# Nanobody design review: a LysR family transcriptional regulator

The target, a Pseudomonadota LysR family transcriptional regulator, possibly a single domain: MKPGESATETVLVDRERTIGFMGEAGRVYSTPSMVSDVEYACLRLIQKHLPEGQSSVGGHVAVDHLAPTPLGARVRISVTVTAVDGRRVTLDARVHDAIELVGSGTHVRHVVDIARQIRRIEDKSRRLAEGDV

The starting nanobody: QVQLVESGGGSVQPGESLRLSCQASGRTSSLNGMAWYRQAPGKQRELVARIAKGNRITYGDSAWGRFTISRDNTRNTVYLQMTSLNVEDTAVYYCNGDNFYPGSPLPGTEYWGRGTQVTVSS

Modelled complex:
Amino acid sequence: MKPGESATETVLVDRERTIGFMGEAGRVYSTPSMVSDVEYACLRLIQKHLPEGQSSVGGHVAVDHLAPTPLGARVRISVTVTAVDGRRVTLDARVHDAIELVGSGTHVRHVVDIARQIRRIEDKSRRLAEGDV
Amino acid sequence: QVQLVESGGGSVQPGESLRLSCQASGRTSSLNGMAWYRQAPGKQRELVARIAKGNRITYGDSAWGRFTISRDNTRNTVYLQMTSLNVEDTAVYYCNGDNFYPGSPLPGTEYWGRGTQVTVSS
């Protein structure tokens, strides 16, 4: 995997991707949903370059939500690898609806061995349950 | 552990339709999403469509407008309805299940079926 690798995905702004604070007529694509969709697109792009037993975990996400997109509209998520430093992968994200750019951001993910990461988590859970420092 | 079994592949002519099915068994309650991927000769495997809890759907670039993913939770089965097929849709189609939560610092895993061949030719 190297800088320049990219992917594009389309999501439907379904009801669960909206917020209802403006009533039903004002339901729009929520910022948390945009962040989630960006993170999934980045995860999938990285995963297709990884051998069995590896995955990635998020370390940083920053997204500017630039414009609203109504319920029922389509949103295109475009992500590009901009840097690879060992296991650290940096990506750029652009989010468009049919009219304009509605979001942009940066995401960092870290490639991990799944088994090793699970052991680290189990060890920490044990330490927290014991009051360990 | 999750097992995934695809069915419904075959040979069709351009313009025709096919419906793929994927039945999941085992620890299916741990899955967050189920998906269809495809791999054409000489190409990388690519996402076709994914359906997650809450019927949240994502389409890969090549599937938009012609393919529909759906789920029957009572049968632990996910479907891909493909319409207006063309020769570029010729590929092995793979069912995928995942427990990815990318906003978590915890890694997810994924499971793959053996694939079903779809061939579009005149």
């Amino acid at each position: 995997m190297k800088p320049g690798e990219s992917a594009t995905e389309t999501v439907l702004v379904d009801r669960e991707r909206t917020i209802g604070f403006m009533g039903e007529a004002g339901r729009v694509y929520s910022t948390p949903s945009m962040v989630s969709d960006v993170e999934y697109a980045c995860l999938r792009l990285i995963q297709k370059h990884l051998p069995e037993g590896q995955s990635s975990v998020g370390g940083h996400v920053a997204v500017d939500h630039l414009a609203p997109t109504p319920l029922g509209a389509r949103v295109r998520i475009s992500v590009t690898v901009t840097a690879v430093d060992g296991r650290r992968v940096t990506l750029d994200a652009r989010v468009h609806d049919a009219i304009e750019l509605v979001g942009s951001g940066t995401h960092v993910r870290h490639v991990v061995d799944i088994a090793r990461q699970i052991r680290r988590i189990e060890d920490k859970s044990r330490r927290l349950a014991e009051g360990d420092v | 552990q999750v097992q995934l079994v695809e069915s419904g592949g075959g040979s069709v002519q351009p313009g025709e339709s096919l419906r793929l099915s994927c039945q999941a068994s085992g620890r299916t309650s741990s899955l967050n999403g189920m998906a269809w991927y495809r791999q054409a000769p000489g190409k990388q495997r690519e996402l076709v469509a994914r359906i997650a809890k809450g019927n949240r759907i994502t389409y890969g670039d090549s599937a938009w407008g012609r393919f529909t993913i759906s789920r029957d939770n009572t049968r632990n089965t996910v479907y891909l309805q493909m319409t207006s097929l063309n020769v570029e849709d010729t590929a092995v189609y793979y069912c995928n299940g995942d427990n990815f939560y990318p906003g978590s610092p915890l890694p997810g895993t994924e499971y793959w079926g053996r694939g079903t061949q779809v061939t579009v030719s005149s």

The site combined a helical face (target Y40, L43, R44), a strand and adjoining loop (target E9 to R17), and a largely nonpolar patch (target V57, V112, I114, I121). The binder's CDR2 lay along the strand, while CDR3 spanned the helical face and the patch.

All structures and binding effects here were computed and would need testing in the laboratory. Numbering is sequential along each chain, with no antibody scheme applied. Each trial made substitutions in the template, the best binder up to that point, and was ranked against it.

## CDR3 and CDR2 across the site

Trial 1, S104N+L106M, ranked far lower and gave no reliable pose. Binder S104 had only grazed target V57 and G58, while L106 had packed against target I121. Both replacements are longer, but their effects could not be separated here.

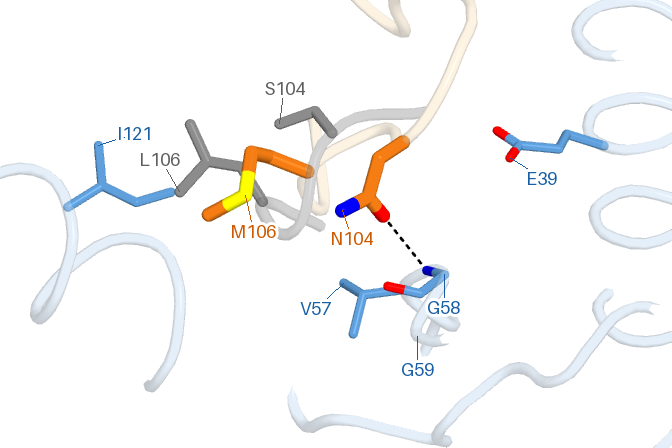
S104N+L106M near target E39, V57, G58 and I121, with old side chains gray, new ones orange and target residues blue. In every panel, a dashed line is a polar contact in that particular model; some don't hold up in repeat predictions, and the text doesn't count them.

I57P+S104F, in trial 2, also ranked far lower, with no dependable placement. The backbone of binder I57 had hydrogen-bonded to target R17. Proline restricts backbone shape and may have disturbed that bond, or phenylalanine may have been too bulky at 104.

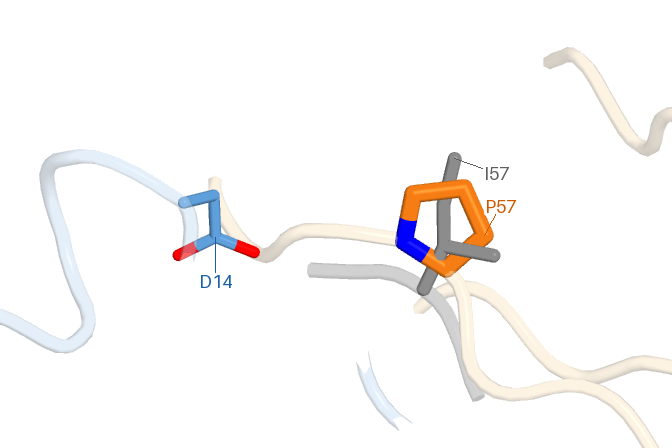
I57P beside target D14, with the variant laid onto the template's pose.

Trial 3 combined T58V+Y101W and fell far below the template, leaving the pose uncertain. Binder T58 had rested on target E9 and V11, and Y101 had brushed target Y40. Valine keeps threonine's shape without its hydroxyl, so lost polarity was one possible cause and tryptophan's bulk another.

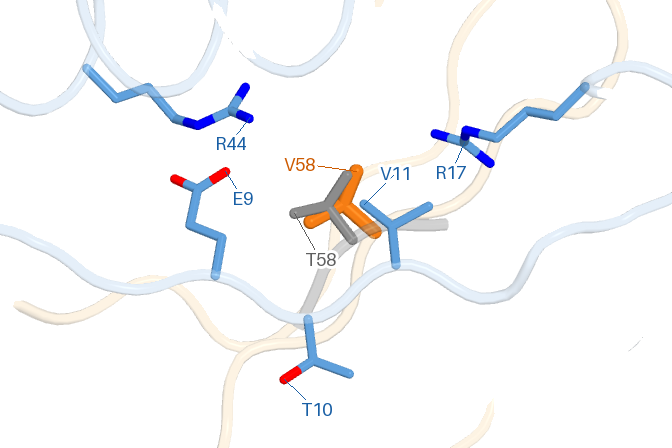
T58V among target E9, T10, V11, R17 and R44.

With R56V+F100W, trial 4 ranked far lower and yielded no trustworthy complex. Binder R56 had formed a salt bridge with target D37, despite lying near the like-charged target R17. Binder F100 had packed on target L43 and Q47 and made a backbone hydrogen bond to target Y40, an arrangement a larger ring may have strained.

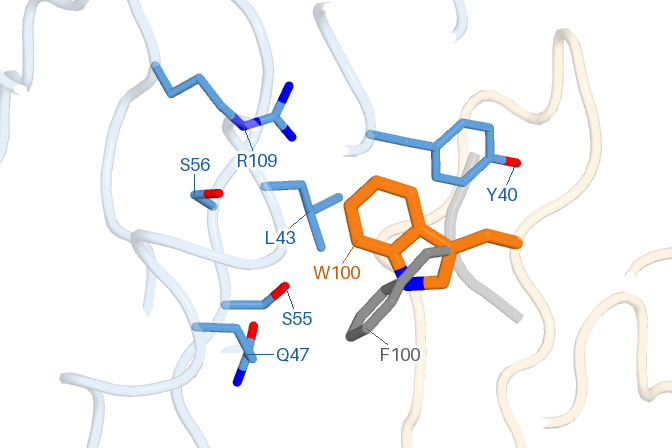
F100W near target Y40, L43 and Q47, overlaid on the template's pose.

## Around target E39 and Y40

Trial 5, R50L+G103V, ranked far lower, without a settled pose. Leucine removed a positive charge near target R44, but also shortened a side chain that had packed on target Y40. Binder G103 had skimmed target E39, and valine may have stiffened the loop unfavorably there.

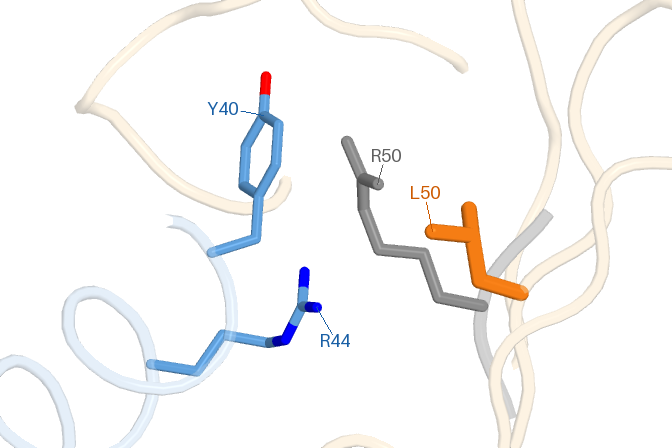
R50L beside target Y40 and R44.

A far lower rank followed N32D+G108L in trial 6, and the binder could not be placed with confidence. Binder N32 had hydrogen-bonded to target Y40, and the backbone of G108 to target S55. Aspartate cannot donate a side-chain hydrogen bond as asparagine does, and leucine may have crowded the close approach at 108.

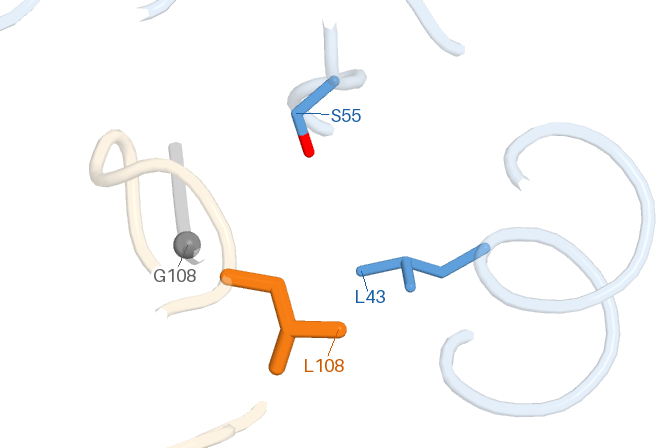
G108L next to target L43 and S55.

Trial 7 paired N32D+G103W and ranked far lower, again with no reliable pose. It put a charge at the same Y40 contact and a large ring where glycine had skimmed target E39. N32D was a suspect in both trials, though it was never tested alone.

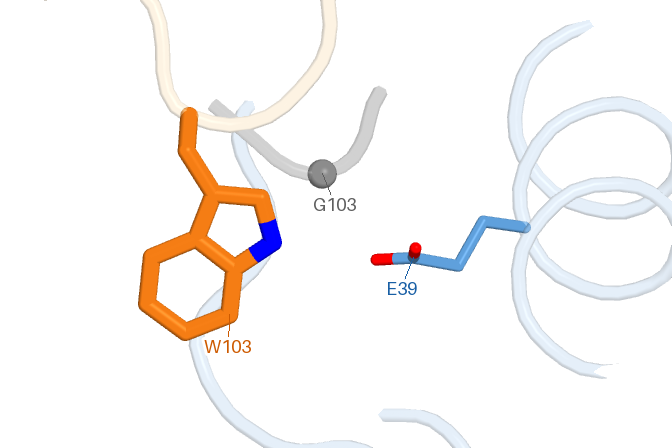
G103W near target E39, superimposed on the template's pose.

## The strand edge and the helical face

Trial 8, I57V+Y101V, ranked higher and became the template. Binder V57 kept the backbone bond to target R17, and V101, like the tyrosine, only brushed target Y40. Elsewhere, binder R56 began packing on target R17, and N32 lost its bond to target Y40. The smaller side chains may have let the loops settle, although the contacts did not clearly explain the gain.

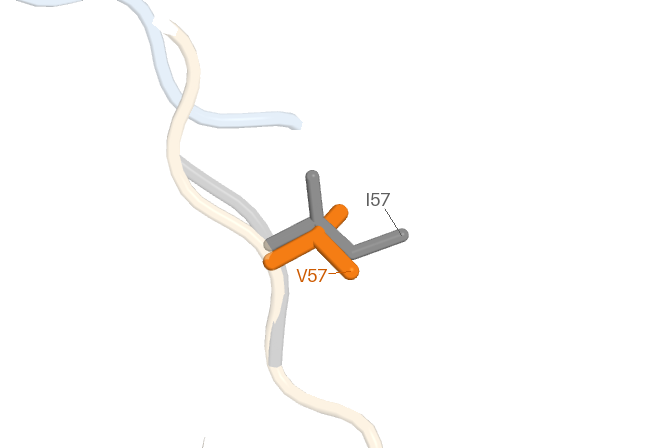
I57V, with no target residue close enough to be drawn.

In trial 9, T58D+F100W ranked far lower and produced no convincing pose. Binder T58 had by then added a hydrogen bond to target R17 to its packing on E9 and V11. Aspartate could have been repelled by target E9, and tryptophan again risked crowding target L43.

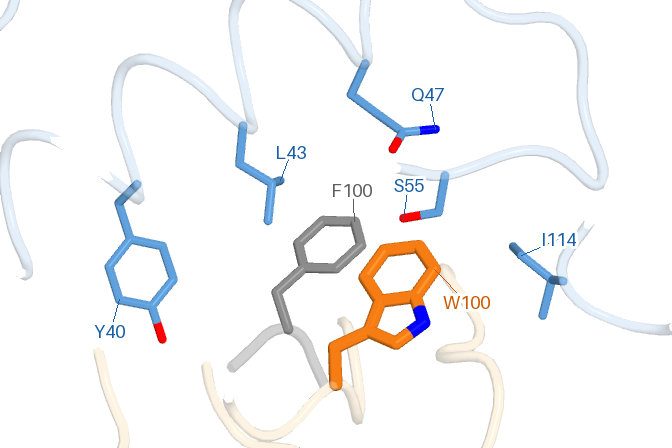
F100W near target Y40, L43 and Q47, laid onto the template's pose.

T58R+P105Y placed trial 10 far lower, with the complex unresolved. Arginine put a long, positive side chain where threonine had bonded to the positive target R17. Tyrosine added a large ring where binder P105 had lightly touched target V57. Either could have disrupted the fit.

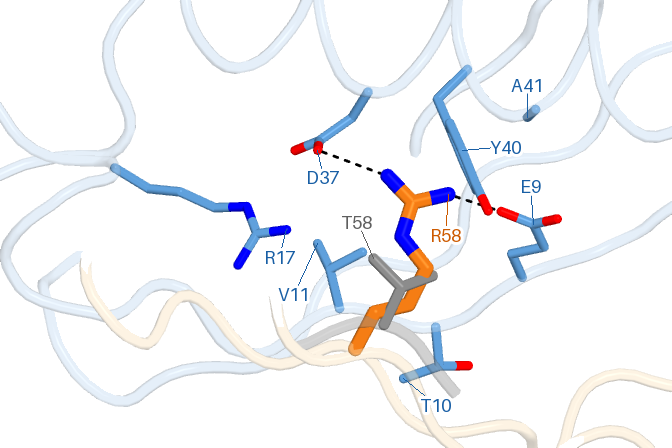
T58R among target E9, V11, R17 and D37.

Trial 11, F100I+L106M, ranked higher, and both substitutions were carried forward. Binder I100 retained the backbone bond to target Y40 and the packing on L43, but no longer packed on Q47. M106 lay against target I121, as leucine had.

Elsewhere, binder Q44 gained a hydrogen bond to the backbone of target K48, binder V57 packed on target L12, and binder D61 lost a salt bridge with target R76. These shifts suggested a small reseating of the binder. Since L106M was tolerated here, S104N became the likelier problem in trial 1.

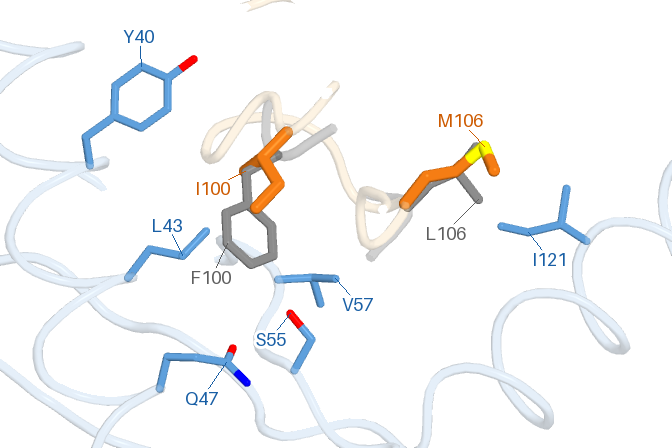
F100I+L106M with target Y40, L43, Q47 and I121.

## The loop tips

Trial 12, G54I+G103T, ranked lower. Binder I54 remained at the fringe of target E16, as glycine had. T103 packed on target E39 more fully than glycine, but binder V57 lost its packing on target L12. The new contact may have come at the expense of the fit along the strand.

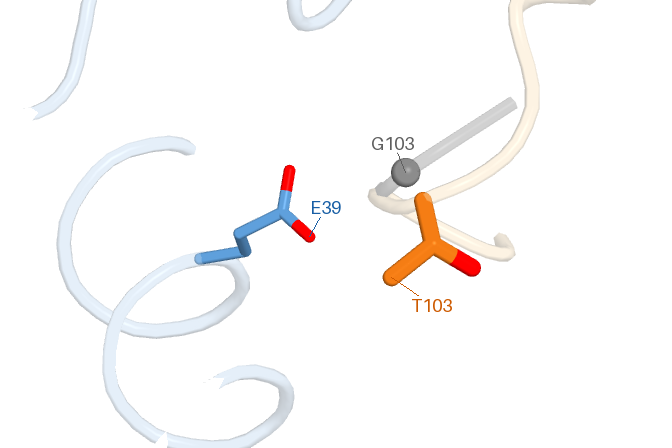
G103T beside target E39.

G54A+P102L ranked far lower in trial 13, with no credible pose. Binder G54 had scarcely reached target E16, whereas P102 had packed on target E39, Y40 and L43 and made a backbone bond to target R109. Losing that compact, rigid ring seemed the likelier cause, though alanine was not cleared.

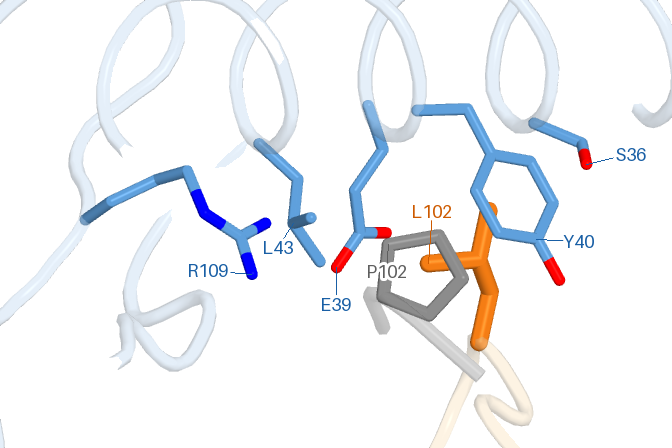
P102L among target S36, E39, Y40, L43 and R109.

Trial 14 introduced N55Y+I100M and ranked far lower, its pose in doubt. Binder N55 had just touched target D14, and I100 had held target Y40 and L43. Flexible methionine may have supported those contacts less well than branched isoleucine, or tyrosine may have crowded the target loop.

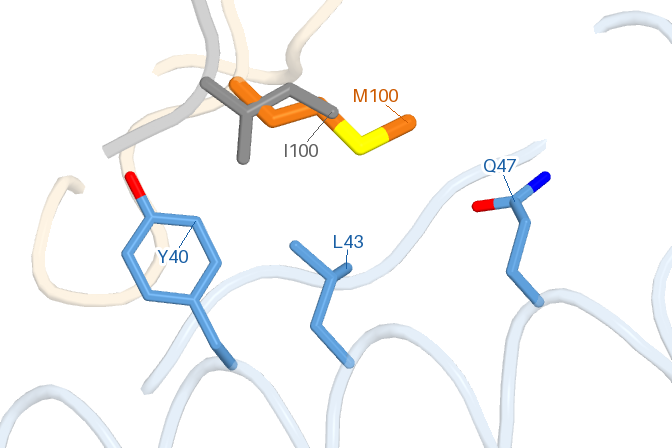
I100M near target Y40, L43 and Q47.

With R56G+P105L, trial 15 ranked higher and supplied the next template. Binder R56 had been packing on target D14, E16 and R17, whereas glycine made a backbone hydrogen bond to E16. Binder L105 kept the backbone bond that proline had by then formed with target Q117 and added packing on target V57. A more pliable CDR2 and fuller nonpolar contact could each have helped.

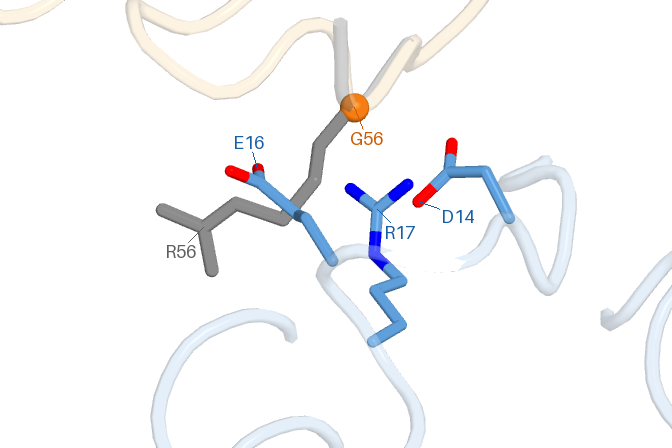
R56G beside target D14, E16 and R17.

Trial 16, V57P+L105F, ranked far lower and lacked a dependable pose. Binder V57 had packed on target L12, paired with its backbone, and made backbone bonds to target D14 and R17. Proline has no amide hydrogen and could have broken this network, while phenylalanine may have overfilled leucine's place against target V57.

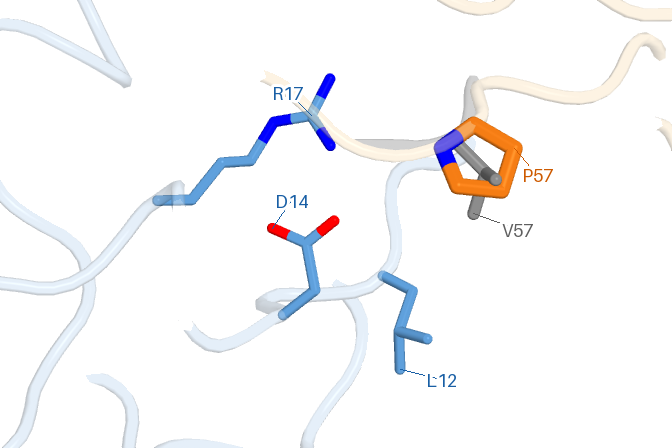
V57P among target L12, D14 and R17.

## The interface as a whole

The best design was that of trial 15, carrying R56G+I57V+F100I+Y101V+P105L+L106M. It ranked far higher than the start, and its interface was predicted with confidence.

Its sequence: QVQLVESGGGSVQPGESLRLSCQASGRTSSLNGMAWYRQAPGKQRELVARIAKGNGVTYGDSAWGRFTISRDNTRNTVYLQMTSLNVEDTAVYYCNGDNIVPGSLMPGTEYWGRGTQVTVSS

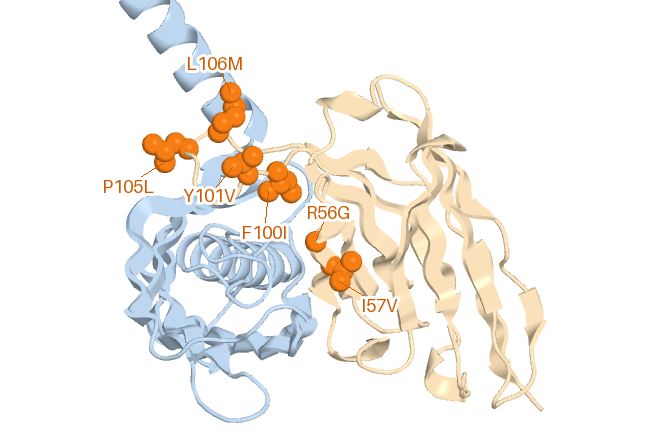
The final complex, with the target pale blue, the binder pale orange and side chains that differ from the start as orange spheres.

Because substitutions came in pairs, each preference was an inference. Along the target strand and loop, the predictions favored backbone pairing through binder V57 and Y59, with glycine at 56 and the small, hydroxyl-bearing threonine at 58. Binder L47, R50 and W64 supplied flanking contacts with target R44, Y40 and T10, respectively.

Against target Y40 and L43, they favored branched isoleucine at binder 100 and proline at 102, with a small valine between them. On the nonpolar patch, they favored binder L105, M106 and P107, covering target V57, V112, I114 and I121.

The changes to avoid, on these predictions, were proline at binder 57, replacement of T58 or P102, tryptophan at 100 and aromatic rings at 105. Aspartate at 32 and larger side chains at 54, 103, 104 or 108 also appeared only in lower-ranked designs. Overall, the modelled target preferred close backbone contact supported by moderately sized nonpolar side chains.